Antibody Fv design against an Erysipelotrichaceae tetratricopeptide repeat protein

The target is a tetratricopeptide repeat protein from Erysipelotrichaceae, possibly a single domain of it. The site is mostly helical and mixes hydrophobic side chains with many acidic ones. All structures and outcomes here are computed predictions, and none has been tested experimentally.

Target sequence: MNFDQQIYKAMILMDKGRENDAITCLKNCIEQAGENMLACARAHGILGEVYCELEDYASAKEHFEYLVEHQNTLETLYDDALSEEIENAKKNLQNMNS

Starting Fv: VH: QVQLVQSGAEVKKPGSSVKVSCKASGGTFSNRAISWVRQAPGQGLEWMGGIFPLFDVINYAQKFQGRVTITADESTSTAYMELSSLRSEDTAVYYCARVLGYTISSQLLYWGRGTLVTVSS VL: DIQMTQSPSTLSASVGDRVTITCRASEGNRYSLAWYQQKPGKAPKLLIYKATTLQSGVPSRFSGSRSGTEFTLTISSLQPDDFATYYCQQHTTTSSTFGGGTKVEIK

The prefixes H: and L: mark the binder's heavy and light chains, and target residues have no prefix. Numbering is sequential along each chain. Each step modifies the baseline, the best design so far.

Step 1, H:T103D+L:S32N, ranks lower than the starting design. In CDR-H3, H:T103 rests against E49, so aspartate brings two negative charges together, a likely cause. The neighboring backbone hydrogen bond from H:I104 to E49 is among the contacts lost. L:32 makes no stable contact in either form.

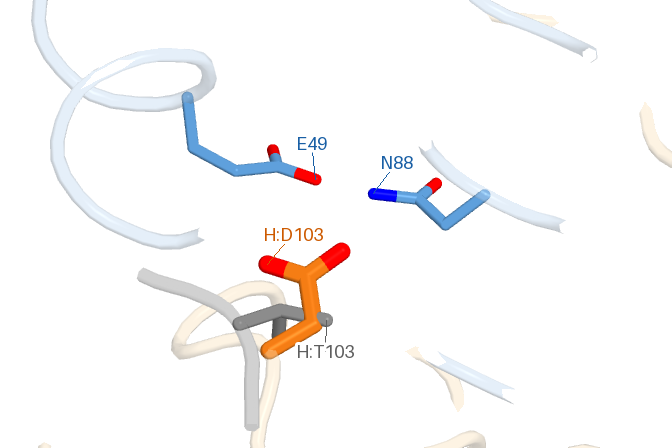
H:T103D near E49 and N88, with the old side chain gray, the new one orange and target residues blue. These views use one predicted model apiece and draw its polar contacts as dashes; the text counts only contacts that most of the models share.

Step 2, L:R30I+L:T93D+L:T94D, leaves predicted affinity about level, and the baseline stays. The binder adopts a different pose. CDR-L1 loses the salt bridge from L:R30 to E53. In CDR-L3, L:93 gives up Y8 and its hydrogen bonds to D15, keeping only I12, while L:D94 is out of contact. The contacts do not explain why these losses are tolerated.

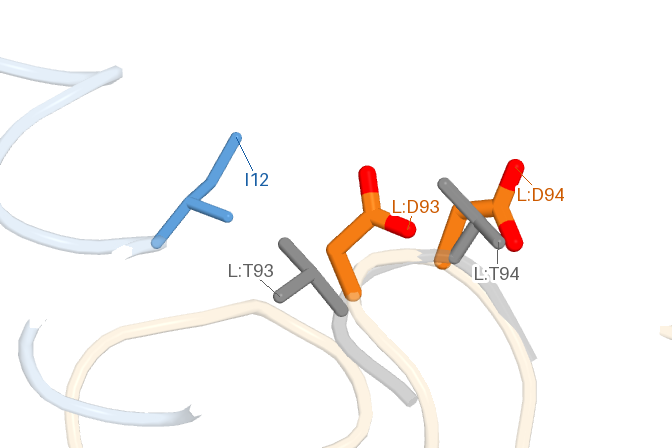
L:T93D+L:T94D near I12, with the old binder overlaid on the new pose.

Step 3, H:F55Y+L:R30I, is disfavored by the calculation. The CDR-H2 ring still lies against D4, Y8 and M11 and adds I7, but L:I30 cannot replace the arginine's bonds to E53, and the pose differs. Either change could be responsible.

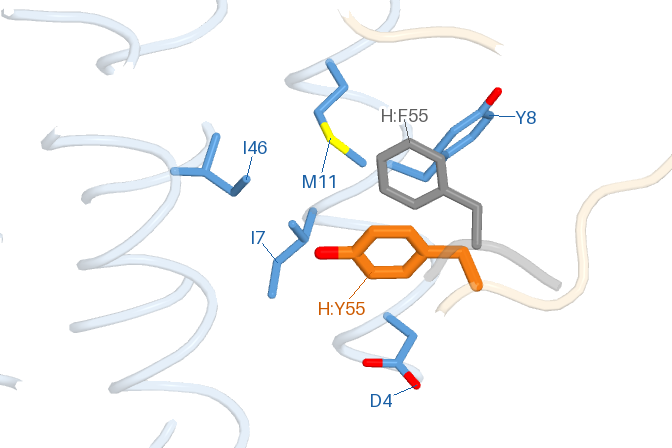
H:F55Y among D4, I7, Y8 and M11, with the old binder overlaid on the new pose.

With step 4, H:L54K+H:V57I, predicted affinity decreases sharply. H:L54 in CDR-H2 touches both D4 and R42. Lysine forms a salt bridge with D4 but puts its positive charge beside R42, which may outweigh that gain. H:I57 keeps the valine's contact with Y8, making it the less likely cause.

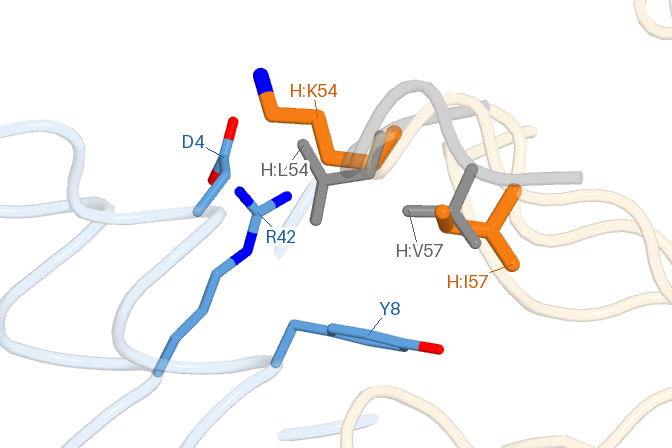
H:L54K+H:V57I beside D4, Y8 and R42.

Step 5, L:S32K+L:T93S, is expected to reduce affinity. L:K32 gains a salt bridge to D15, and L:S93 retains the hydrogen bonds to that residue. Serine lacks threonine's methyl group, however, and the packing against Y8 and I12 disappears, possibly costing more than the new charge pair supplies.

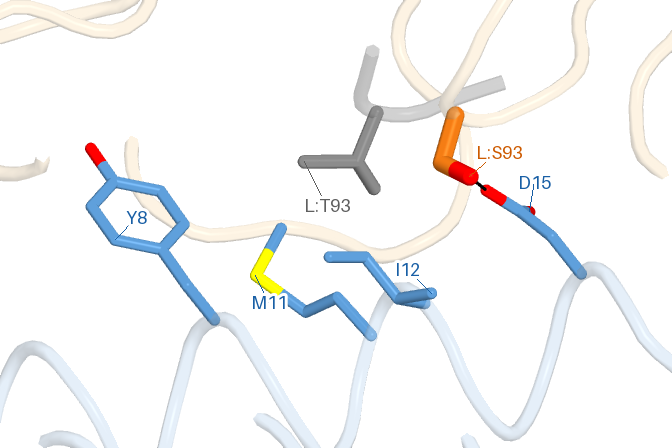
L:T93S with Y8, M11, I12 and D15.

The calculation disfavors step 6, H:T28D+H:T103A. In CDR-H1, H:28 trades a hydrogen bond to D80 for contact with A81. The small H:A103 hardly reaches E49, and H:I104 again loses its backbone bond there. Since this happens with both replacements, threonine may help position the loop against E49.

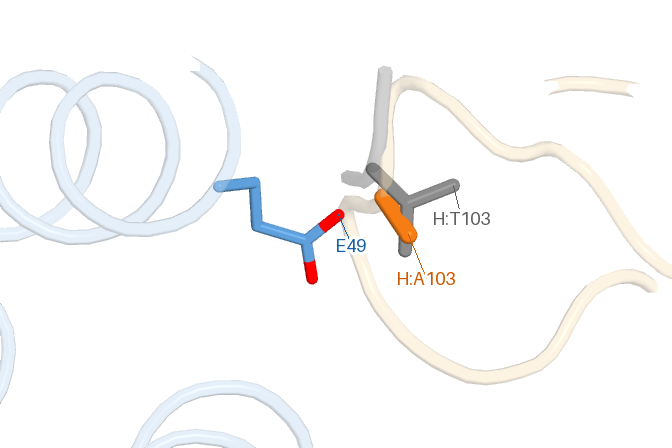
H:T103A next to E49.

Step 7, L:N29K+L:Y31D, ranks about the same and is not kept. L:29 loses its hydrogen bond to the M14 backbone, and the L:31 ring that lies on M14 and E53 gives way to a negative charge near E53. A new salt bridge from L:R30 to D15 may compensate.

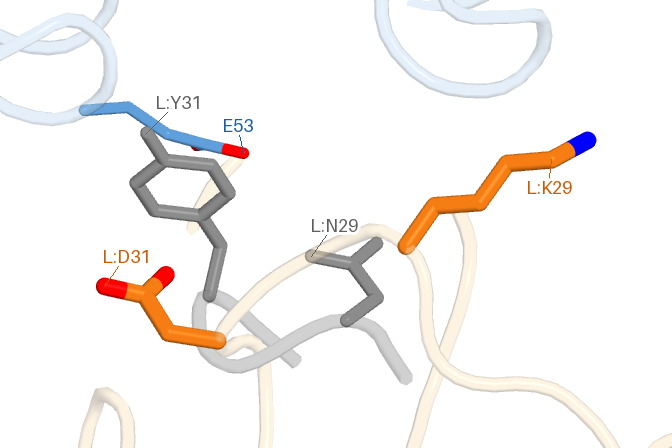
L:N29K+L:Y31D near E53, with the old binder overlaid on the new pose.

Step 8, H:L54G+L:T94P, ranks far lower. Glycine has no side chain to meet D4 and R42, and proline loses the faint contacts of L:T94 with Y8 and D15. The pose shifts, and H:R32 leaves E84 and E85 for E49. Together with step 4, this suggests that H:54 suits an uncharged side chain with some bulk, although neither step isolates it.

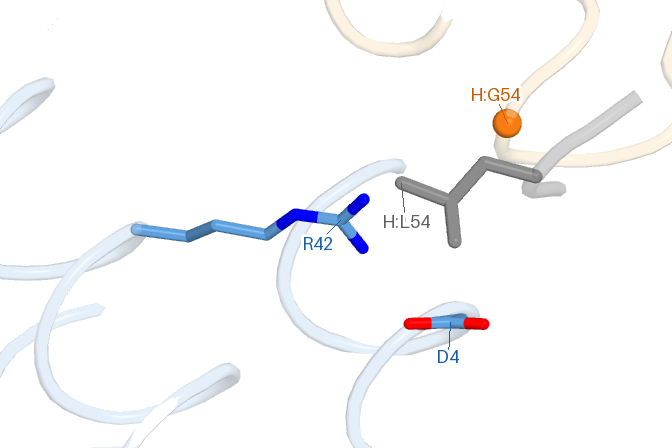
H:L54G beside D4 and R42.

Step 9, H:I104T+L:T93R+L:T94Y, is strongly disfavored by the calculation. H:I104 sits against M14, E49 and V50, whereas the smaller, polar threonine makes only a backbone hydrogen bond to Y8 in a different pose. L:R93 keeps I12 but loses D15 and approaches the positive K16, and L:Y94 makes no lasting contact. Lost hydrophobic packing and repulsion may both contribute.

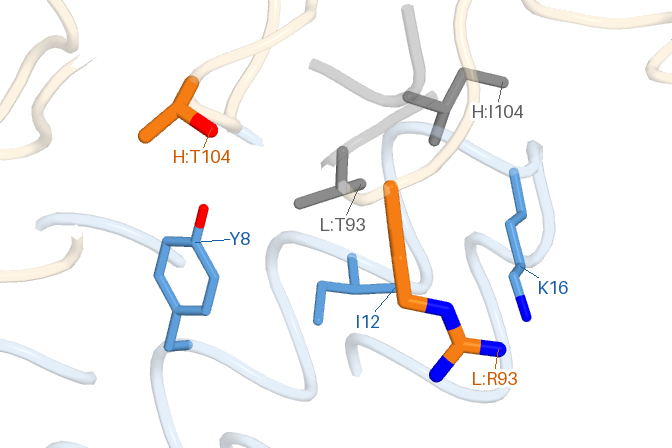
H:I104T+L:T93R with Y8, I12 and K16, the old binder overlaid on the new pose.

With step 10, H:S105Y+L:S32G, predicted affinity increases, and both changes enter the baseline. H:S105 has no consistent partner, but tyrosine is long enough to lie along E49 and E53 and hydrogen bond to E53. This is the likelier source of the gain, though L:G32, out of contact like the serine, could act indirectly. Elsewhere, H:Y102 picks up I7 and H:L54 leaves R42.

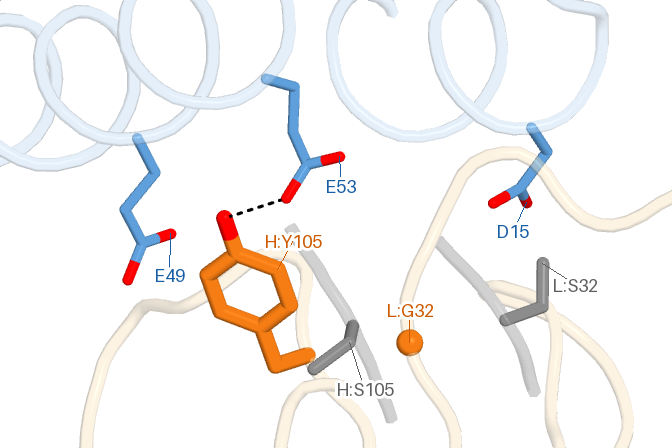
H:S105Y+L:S32G with D15, E49 and E53.

Step 11, L:R30I+L:T92S+L:T93D, ranks lower than this new baseline. Beforehand, L:R30 grazes E53, L:T92 touches D15, and L:T93 nestles against Y8, M11 and I12 while hydrogen bonding to D15 and the M11 backbone. Afterward the pose differs and none of these positions holds a contact. Aspartate plausibly fits poorly beside D15, though step 2 shows that it need not lower the ranking.

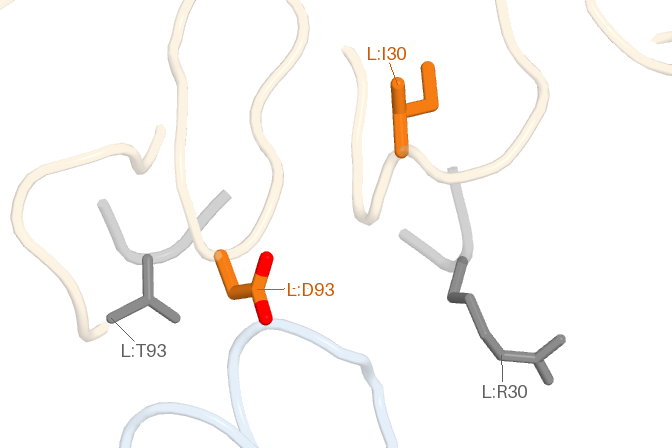
L:R30I+L:T93D, with the old binder overlaid on the new pose and no target residue near enough to draw.

Step 12, H:N31Q+H:I104K+L:T93I, is expected to reduce affinity. H:31 loses its hydrogen bond to the A81 backbone. H:K104 stays on M14 but leaves I46 and E49 to pair with D15. L:I93 preserves the packing and the backbone bond to D15, yet has no hydroxyl for the side-chain bond. H:Y105 also loses its hydrogen bond to E53. The added salt bridge apparently cannot offset these losses.

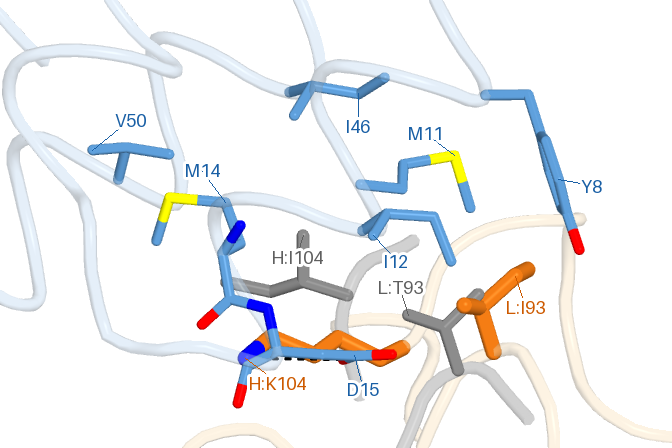
H:I104K+L:T93I amid Y8, M11, I12, M14, D15 and I46.

In step 13, H:Y105F+L:T93D, predicted affinity decreases. Phenylalanine lacks the hydroxyl that bonds to E53, and the ring no longer stays on the target. L:D93 exchanges the threonine's contacts for a salt bridge to K16. The pose shifts, and H:L100 and H:G101 lose E84. The effects of the two changes cannot be separated.

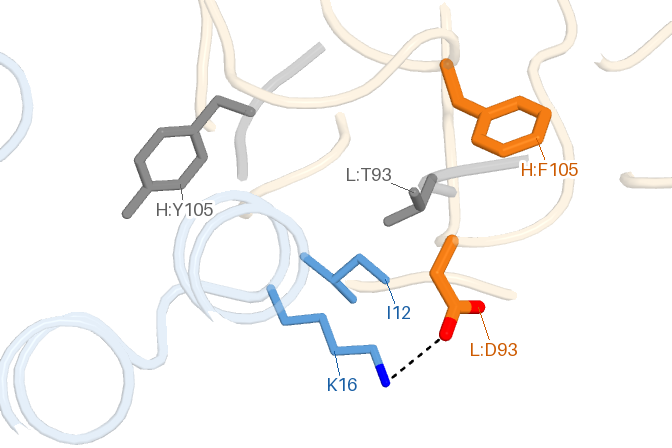
H:Y105F+L:T93D with I12 and K16, the old binder overlaid on the new pose.

Step 14, H:L54I+L:Y31F, is favored by the calculation and becomes the baseline. H:I54 touches D4 as leucine does. L:F31 stays against M14 but loses the tyrosine's hydrogen bond to that residue's backbone and its contact with E53. H:F55 gains a backbone hydrogen bond to Q5, but the contacts do not clearly explain the gain.

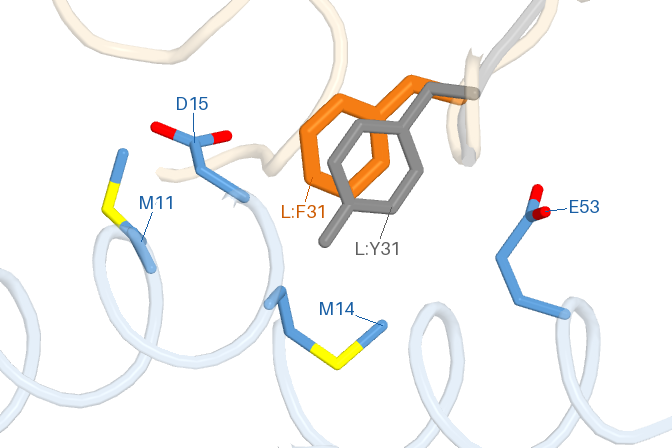
L:Y31F near M11, M14, D15 and E53.

Step 15, H:L100M+H:G101S+H:I104L, is expected to enhance affinity, and all three changes are kept. The longer methionine extends from E84 to E85 and N88. H:L104 keeps E49 and exchanges I46 for M11, M14 and V50, while H:101 remains marginal, now brushing M11. Broader CDR-H3 packing probably outweighs the loss of the H:R32 salt bridges to E84 and E85.

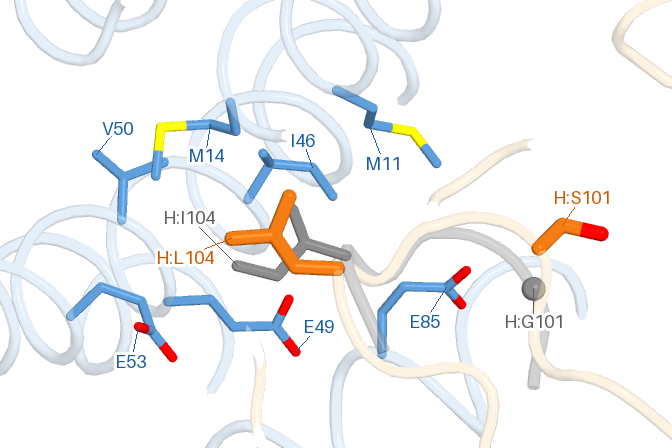
H:G101S+H:I104L with M11, M14, I46, E49, V50 and E85.

The best design comes from step 15 and ranks far higher than the start, with a confidently predicted interface. It carries H:L54I+H:L100M+H:G101S+H:I104L+H:S105Y+L:Y31F+L:S32G.

Final Fv: VH: QVQLVQSGAEVKKPGSSVKVSCKASGGTFSNRAISWVRQAPGQGLEWMGGIFPIFDVINYAQKFQGRVTITADESTSTAYMELSSLRSEDTAVYYCARVMSYTLYSQLLYWGRGTLVTVSS VL: DIQMTQSPSTLSASVGDRVTITCRASEGNRFGLAWYQQKPGKAPKLLIYKATTLQSGVPSRFSGSRSGTEFTLTISSLQPDDFATYYCQQHTTTSSTFGGGTKVEIK

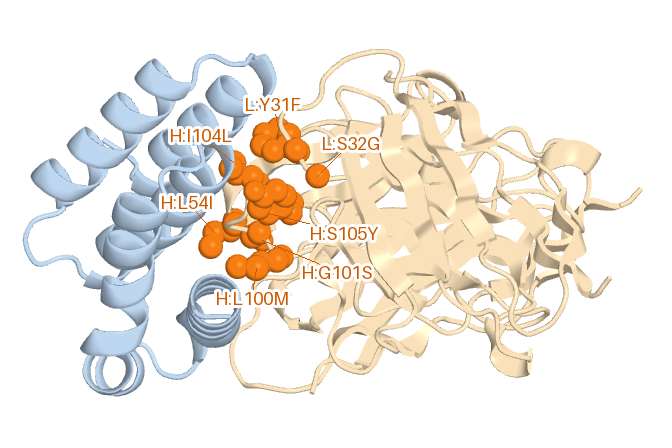
The final complex, with the target pale blue, the binder pale orange and changed side chains as orange spheres.

The predictions favor a CDR-H3 that packs large, uncharged side chains against this target: methionine at H:100 along E84, E85 and N88, leucine at H:104 on M11, M14 and V50, and tyrosine at H:105 on E49 and E53. Hydroxyl groups suit the acidic residues, with H:T28 bonding to D80, H:T103 to E49, H:Y105 to E53 and L:T93 to D15. L:T93 also joins H:F55 on Y8 and M11. The preferred design has an aliphatic residue at H:54 and phenylalanine at L:31 against M14. H:R98, paired with E84, and H:Y102, bonded to D4 and R42, also carry the modelled interface but are never varied.

The predictions generally argue against placing like charges beside E49, R42 or K16, shrinking H:54, making H:104 polar, or replacing L:T93. Designs that trade packing for a new salt bridge never rank higher. Every step combines changes, so these preferences for single positions remain inferences.